# Substitutions in a minibinder against a class IV adenylate cyclase

The starting design was a helical minibinder of 65 residues, modelled with its first helix lying across the β-sheet of a class IV adenylate cyclase from the TACK group. All structures and binding outcomes here were computed, not measured.

Target sequence: MIEVELKYRVYNYRGILNRLKDIGAEYVGKEYEVDYYLQHPCRDFKLSDEALRIRVSDSGYFITYKGPRISDRAKTRYEIESKVNDYNLFLELFNRLGFEIYAVIRKTRRIYRYGEIKISLDYVEGLGDFIEVELHARDESHAREVEDTLREFITRLDIDPDKKILKSYLELYLEKHHLR

Starting binder: MISKKEKIKNALFTKKLEFRDDLTEEEFSEYNRIPDEKLAKAVESAEEVAAMTLEEFKELNEKFL

This is the structural model for those sequences.
Amino acid sequence: MIEVELKYRVYNYRGILNRLKDIGAEYVGKEYEVDYYLQHPCRDFKLSDEALRIRVSDSGYFITYKGPRISDRAKTRYEIESKVNDYNLFLELFNRLGFEIYAVIRKTRRIYRYGEIKISLDYVEGLGDFIEVELHARDESHAREVEDTLREFITRLDIDPDKKILKSYLELYLEKHHLR
Amino acid sequence: MISKKEKIKNALFTKKLEFRDDLTEEEFSEYNRIPDEKLAKAVESAEEVAAMTLEEFKELNEKFL
């Protein structure tokens, strides 16, 4: 199973909420997430295209490692993730090992479903509003059809499907702070 | 260890989600332009923020517009 995901910036939050209602998308719930990104003491994760994250969320606490991108066309990475009971202990553990927090990304997420399409309407601190749409594909051949399905769905929300964003929230965050 | 100040910032951000639909687009935009540092200095604890009503939250933000 391959997960196909498209991300877009949202300029009219209320408009998107109304469109989701009008097409009959089902509200699933909302989530608050704080992601603490940790820099390795001897390896520049920005240069190596790696990430280590501690996520504090309504659904629990998670530690995630993300490896370098495998492909230029897709957001595909090797990932190791585990749920933990006490994120403060792991923050202290990594700090004692020489890791330091170098980015804190806070977001709120409203989750909808339309059939099998998962829709995430995000507000990301300092970056603004975004929408992500996700759908599973059986294989690489099917993934192209699924992408077309998602692009058509995006048009129904009055969003230009050609304006997709390939960068992660972390990358957008770092670009904003680096340029300033 | 997450600091007291960081816990306050997280709580303030969570309130934005809680009250997002009760705010006008103009209010939400205006409040997002206020530096978190200013808001965090005006409250004593994350528990105080968690207990805020919509009116109290608006009153807090309005002080800095």

Near one end of that helix, binder Glu6 and Asn10 met target Tyr36 and Arg106. In the middle, binder Phe13, Thr14 and Leu17 covered a patch including target Tyr32, Thr108 and Tyr123. At the other end, binder Arg20, Asp21 and Glu25 formed salt bridges among target Arg14, Arg110 and Asp129. Each mutant was made from the best design so far, called the template, and compared with it.

## Leu23→Gln

The Leu23→Gln variant was predicted to be a far worse binder than the template. Binder Leu23, in the loop after helix 1, had hydrogen-bonded to target Arg14 through the backbone, and the mutant could not be placed reliably. Glutamine has the same backbone, so the leucine side chain may have helped shape the loop.

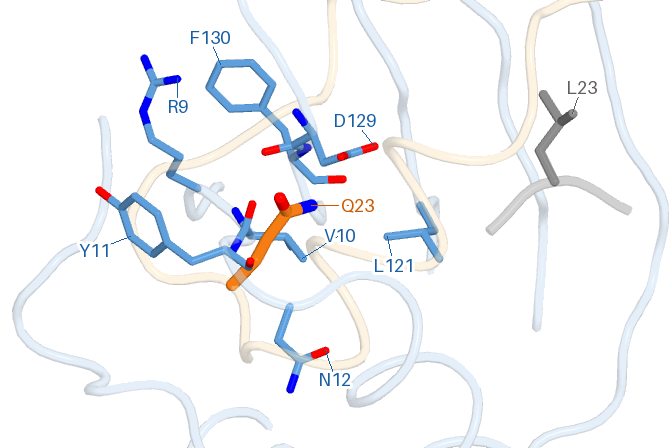
Leu23→Gln overlaid on the earlier pose, with target Arg9 to Asn12, Leu121, Asp129 and Phe130; the old side chain is gray, the new one orange and target residues blue. In every panel, a dashed line is a polar contact in that particular model; only those that persist from model to model count as bonds in the text.

## Met1→Thr and Asp21→Trp

For Met1→Thr with Asp21→Trp versus the template, predicted binding came out far worse, with no dependable pose. Binder Met1 had only grazed the target, whereas Asp21 had hydrogen-bonded to target Tyr13 and paired with Arg14 and Arg110. A bulky, uncharged ring between those arginines was the likelier problem, though neither substitution was tested alone.

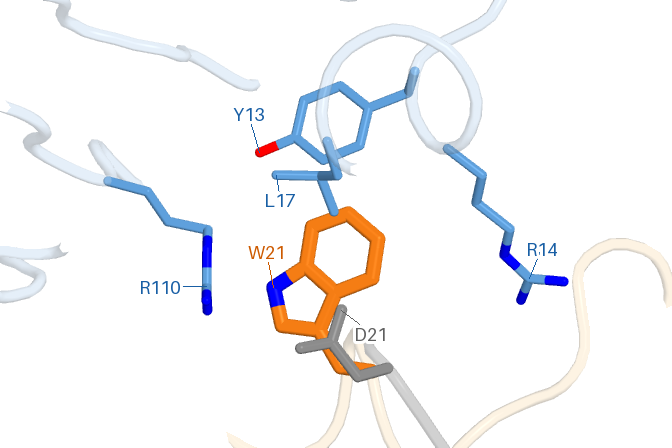
Asp21→Trp with target Tyr13, Arg14, Leu17 and Arg110.

## Glu18→Gln

The Glu18→Gln change was predicted to help binding greatly. Binder Glu18, on helix 1, had just brushed target Lys30, while glutamine packed against target Tyr32 and made a backbone hydrogen bond with it. A neutral amide probably settled against this strand more easily than a carboxylate, which is costly to strip of water. This mutant became the template.

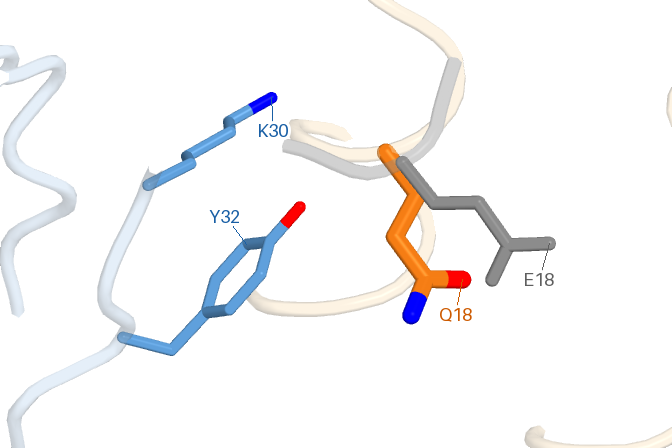
Glu18→Gln with target Lys30 and Tyr32.

## Thr14→Ala and Asp21→Gln

The variant with Thr14→Ala and Asp21→Gln was a far worse predicted binder than the template. Alanine still touched target Tyr32, as threonine had. Binder Gln21 rested against target Leu17 and Arg110, but without aspartate's salt bridges or its hydrogen bond to target Tyr13. This again suggested a need for negative charge at position 21, although the alanine may have contributed.

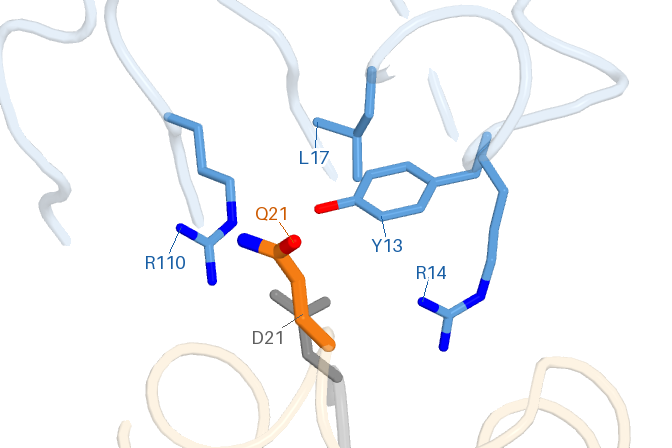
Asp21→Gln with target Tyr13, Arg14, Leu17 and Arg110.

## Phe13→His

With Phe13→His, predicted binding fell far below the template's. Histidine kept the binder's contacts with target Arg106, Tyr123 and Glu125 and exchanged Lys107 for Tyr32, but formed no hydrogen bonds. Binder Thr14 lost its packing on target Tyr32, and Gln18 its hydrogen bond there. In this setting, the more polar ring apparently gained nothing to offset its burial.

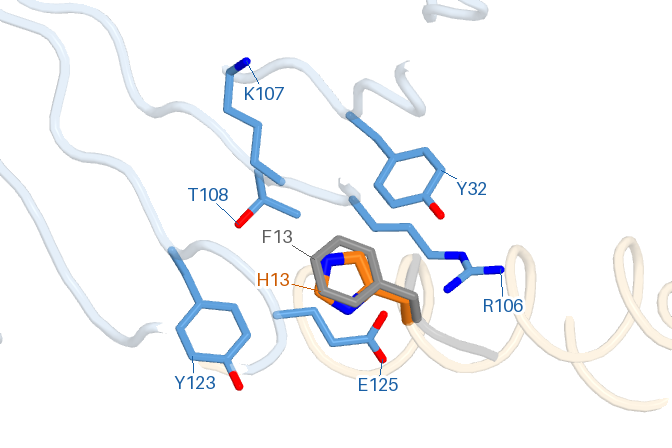
Phe13→His with target Tyr32, Arg106, Lys107, Thr108, Tyr123 and Glu125.

## Glu6→Met and Gln18→Asp

Together, Glu6→Met and Gln18→Asp were predicted to hurt binding severely. Binder Glu6 had lain against target Tyr36 and paired with Arg106, but methionine found no stable partner. The pose shifted, and binder Asp18 made a backbone hydrogen bond with target Arg14 in place of glutamine's with Tyr32. Binder Asp21, Leu23 and Glu25 also lost polar contacts. Either the missing salt bridge or the restored charge at 18 could have been responsible.

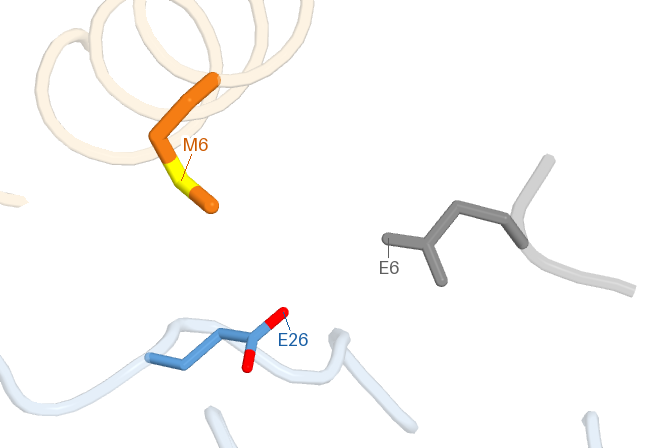
Glu6→Met, with the old binder overlaid on the new pose and target Glu26 drawn.

## Glu6→Leu and Phe13→Lys

The Glu6→Leu, Phe13→Lys variant was modelled as a far worse binder than the template and had no convincing placement. Leucine could not keep the salt bridge to target Arg106, and lysine replaced the binder's central ring with a positive charge near that same arginine. Either could plausibly have unsettled the interface.

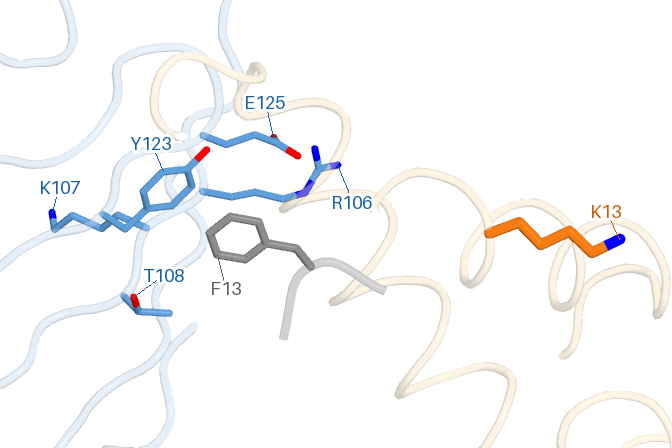
Phe13→Lys overlaid on the earlier pose, with target Arg106, Lys107, Thr108, Tyr123 and Glu125.

## Phe13→Tyr and Glu25→Arg

Against the template, Phe13→Tyr with Glu25→Arg gave far worse predicted binding, and the pose was uncertain. Binder Glu25, on helix 2, had formed a salt bridge with target Arg14, so arginine probably turned attraction into repulsion. Tyrosine added a hydroxyl to a closely surrounded ring, but its effect could not be separated.

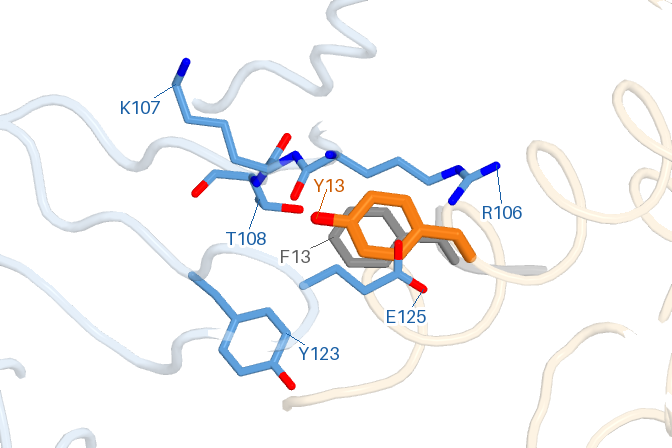
Phe13→Tyr with target Arg106, Lys107, Thr108, Tyr123 and Glu125.

## Leu17→Met and Asp36→Leu

The Leu17→Met and Asp36→Leu changes were predicted to help binding. Binder Met17 kept leucine's contacts with target Lys30, Tyr32, Thr108 and Tyr123. On helix 3, binder Asp36 had paired with target Arg106 but sat close to the like-charged Glu125. Leucine packed against both, and binder Lys16 gained a salt bridge to Glu125. Relief of repulsion may have outweighed the lost pairing, though methionine could also have helped. Both substitutions entered the template.

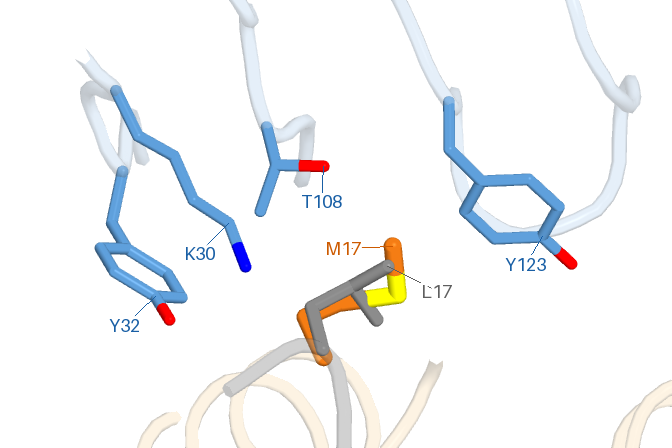
Leu17→Met with target Lys30, Tyr32, Thr108 and Tyr123.

## Phe13→Trp and Gln18→Ile

The variant carrying Phe13→Trp and Gln18→Ile was expected to bind far worse than the template. Tryptophan retained most of phenylalanine's neighbors but lost target Thr108, while isoleucine packed on target Tyr32, which binder Gln18 by then only skimmed. Binder Lys16 and Leu36 lost their salt bridge and packing, respectively, with target Glu125. The larger ring may have crowded that corner, although it was not tested alone.

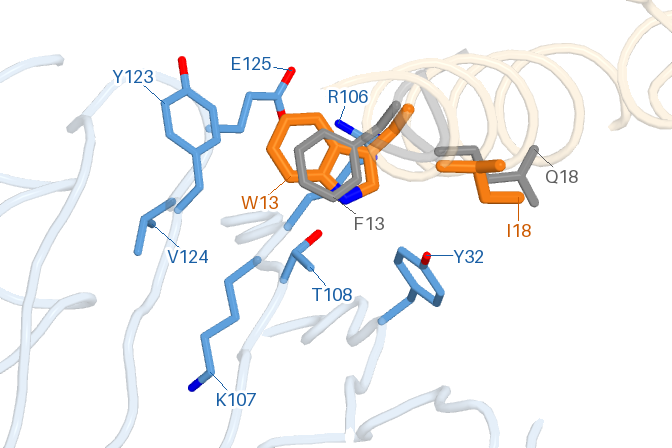
Phe13→Trp and Gln18→Ile with target Tyr32, Arg106 to Thr108 and Tyr123 to Glu125.

## Phe13→His and Asn32→Ser

For Phe13→His with Asn32→Ser versus the template, predicted binding came out better. Binder His13 packed on target Arg106, Lys107 and Tyr123, and this time hydrogen-bonded to Thr108 and Glu125. On helix 2, serine kept asparagine's hydrogen bond to target Tyr123, and binder Lys16 gained one to the same tyrosine.

Histidine had fared badly earlier, so its value seemed to depend on its surroundings. The smaller residue at binder position 32, or the newly present Met17 and Leu36, may have let it reach polar partners. Both substitutions were carried forward.

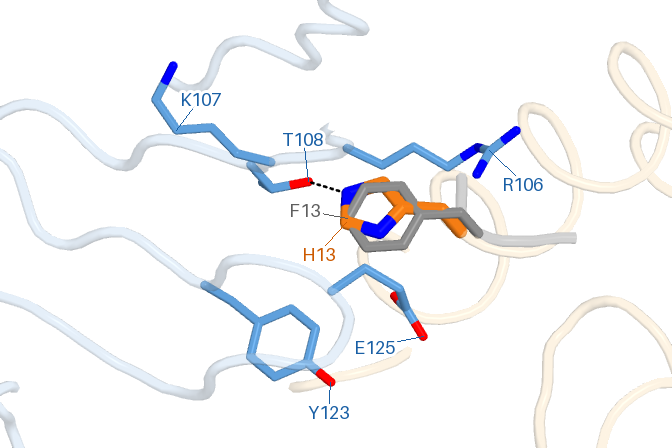
Phe13→His with target Arg106, Lys107, Thr108, Tyr123 and Glu125.

## Ser32→Val

The Ser32→Val change was predicted to be roughly neutral for binding. Valine packed on target Tyr123 where serine had hydrogen-bonded, and binder Lys16 lost its hydrogen bond to that residue too. Binder Glu6 gained a backbone hydrogen bond with target Arg106. The hydroxyl therefore seemed dispensable, but the template kept serine.

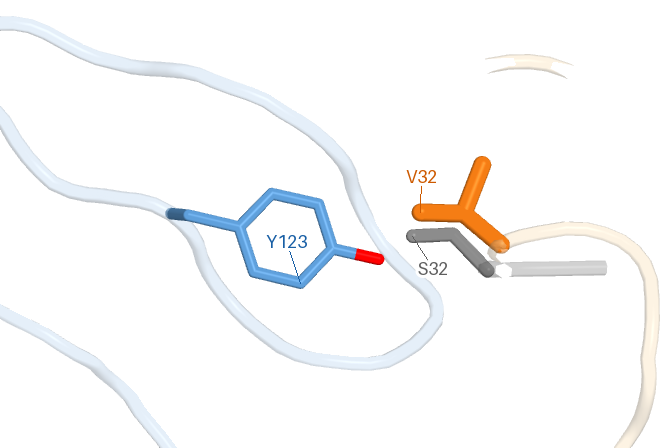
Ser32→Val with target Tyr123.

## Phe28→Thr and Leu36→Val

The Phe28→Thr, Leu36→Val variant was a far worse predicted binder than the template. Valine still touched target Glu125, as leucine had. Binder Phe28, on helix 2, had packed against target Tyr123, whereas threonine merely grazed Arg14. Binder Lys16 and Ser32 also lost their hydrogen bonds to Tyr123, suggesting that the ring had supported this cluster, though valine may have shared the blame.

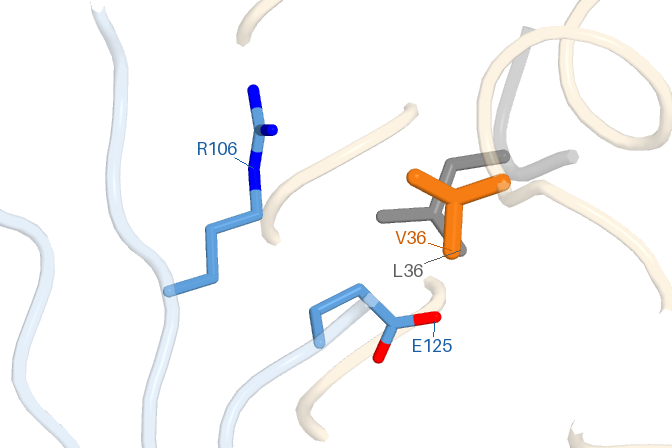
Leu36→Val with target Arg106 and Glu125.

## Glu6→Tyr and Met17→Phe

With Glu6→Tyr and Met17→Phe, predicted binding was far worse than the template's, and no trustworthy pose emerged. Tyrosine removed the binder's charge opposite target Arg106. A rigid phenylalanine may also have fitted poorly among target Tyr32, Thr108 and Tyr123, where leucine and methionine had both been accommodated.

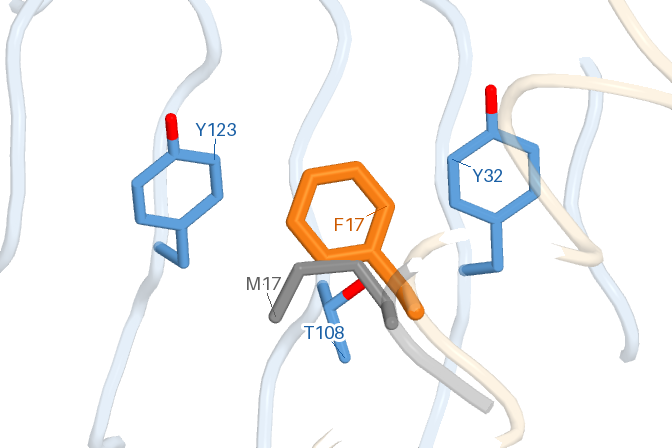
Met17→Phe with target Tyr32, Thr108 and Tyr123.

## His13→Ile and Arg20→Tyr

The His13→Ile and Arg20→Tyr changes were predicted to hurt binding badly. The binder took a different pose, with Ile13 against target Tyr32 and Val34, away from histidine's hydrogen-bond partners. Binder Arg20 had packed on target Tyr13, made a backbone hydrogen bond with Arg14 and paired with Asp129. Tyrosine instead packed on and hydrogen-bonded to target Lys30. Both substitutions removed polar contacts that probably held the helix in register.

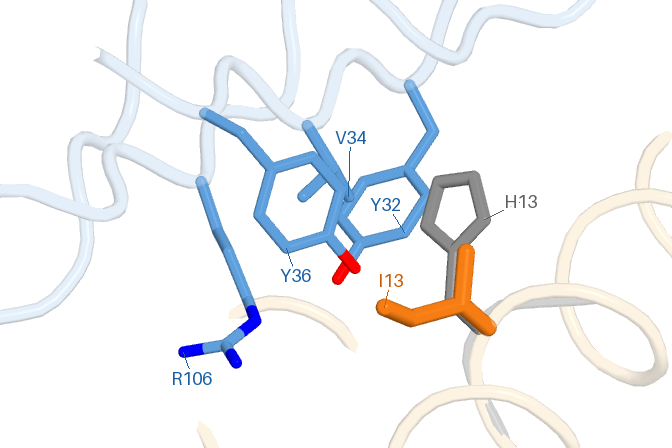
His13→Ile, with the old binder overlaid on the new pose and target Tyr32, Val34, Tyr36 and Arg106 drawn.

## Arg20→Lys

The Arg20→Lys variant was predicted to be a far worse binder than the template. The pose again differed, with binder Lys20 leaving arginine's site for target Lys30 and Tyr32 and a salt bridge with Asp58. Positive charge alone was apparently insufficient. Arginine's longer reach and flat guanidinium group probably let it lie against target Tyr13 while pairing with Asp129.

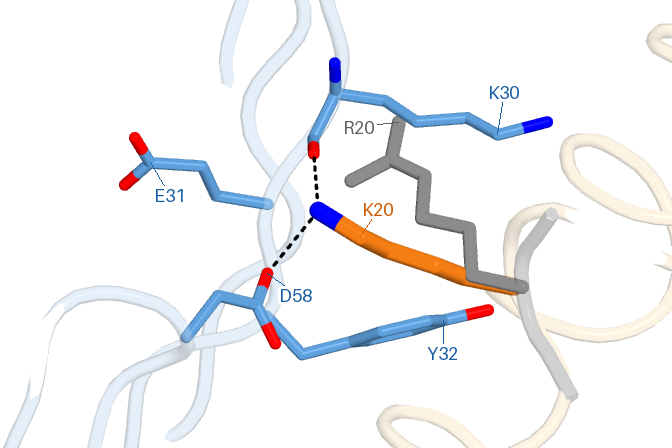
Arg20→Lys, with the old binder overlaid on the new pose and target Lys30, Glu31, Tyr32 and Asp58 drawn.

## The final design

The best design carried Phe13→His, Leu17→Met, Glu18→Gln, Asn32→Ser and Asp36→Leu. It was predicted to bind far better than the start, with a confidently modelled interface. Binder Gln18 was no longer among the main contacts, so the final pose did not explain its earlier benefit.

Final binder: MISKKEKIKNALHTKKMQFRDDLTEEEFSEYSRIPLEKLAKAVESAEEVAAMTLEEFKELNEKFL

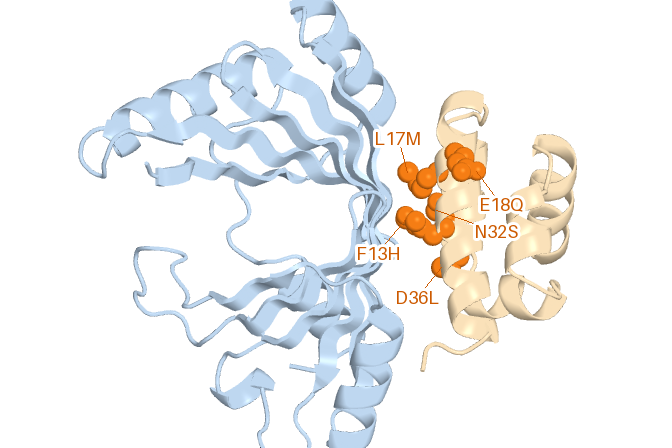
The final complex, with the target pale blue, the binder pale orange and side chains that differ from the start as orange spheres.

## What the predictions favored

The predictions favored charged anchors at both ends of helix 1. At one end, binder Glu6 faced target Arg106, supported by hydrogen bonds from Asn10. At the other, binder Arg20 paired with target Asp129, while acids at 21 and 25 lay by target Arg14 and leucine remained in the loop at 23. The evidence was clearest for Arg20 and Leu23, since the other replacements came in pairs.

Between the anchors, they favored close packing around target Tyr32, Thr108 and Tyr123: methionine or leucine at binder position 17, phenylalanine at 28, and serine or valine at 32. Position 13 suited a modest ring, either phenylalanine or a histidine able to hydrogen-bond to target Thr108 and Glu125. Glutamine was preferred at 18, and Glu125 was best met by binder Lys16 and a neutral Leu36.

The features to avoid were acids at binder positions 18 and 36, lost or reversed charges at the anchors, larger rings at 13, an aromatic at 17, and lysine in place of Arg20.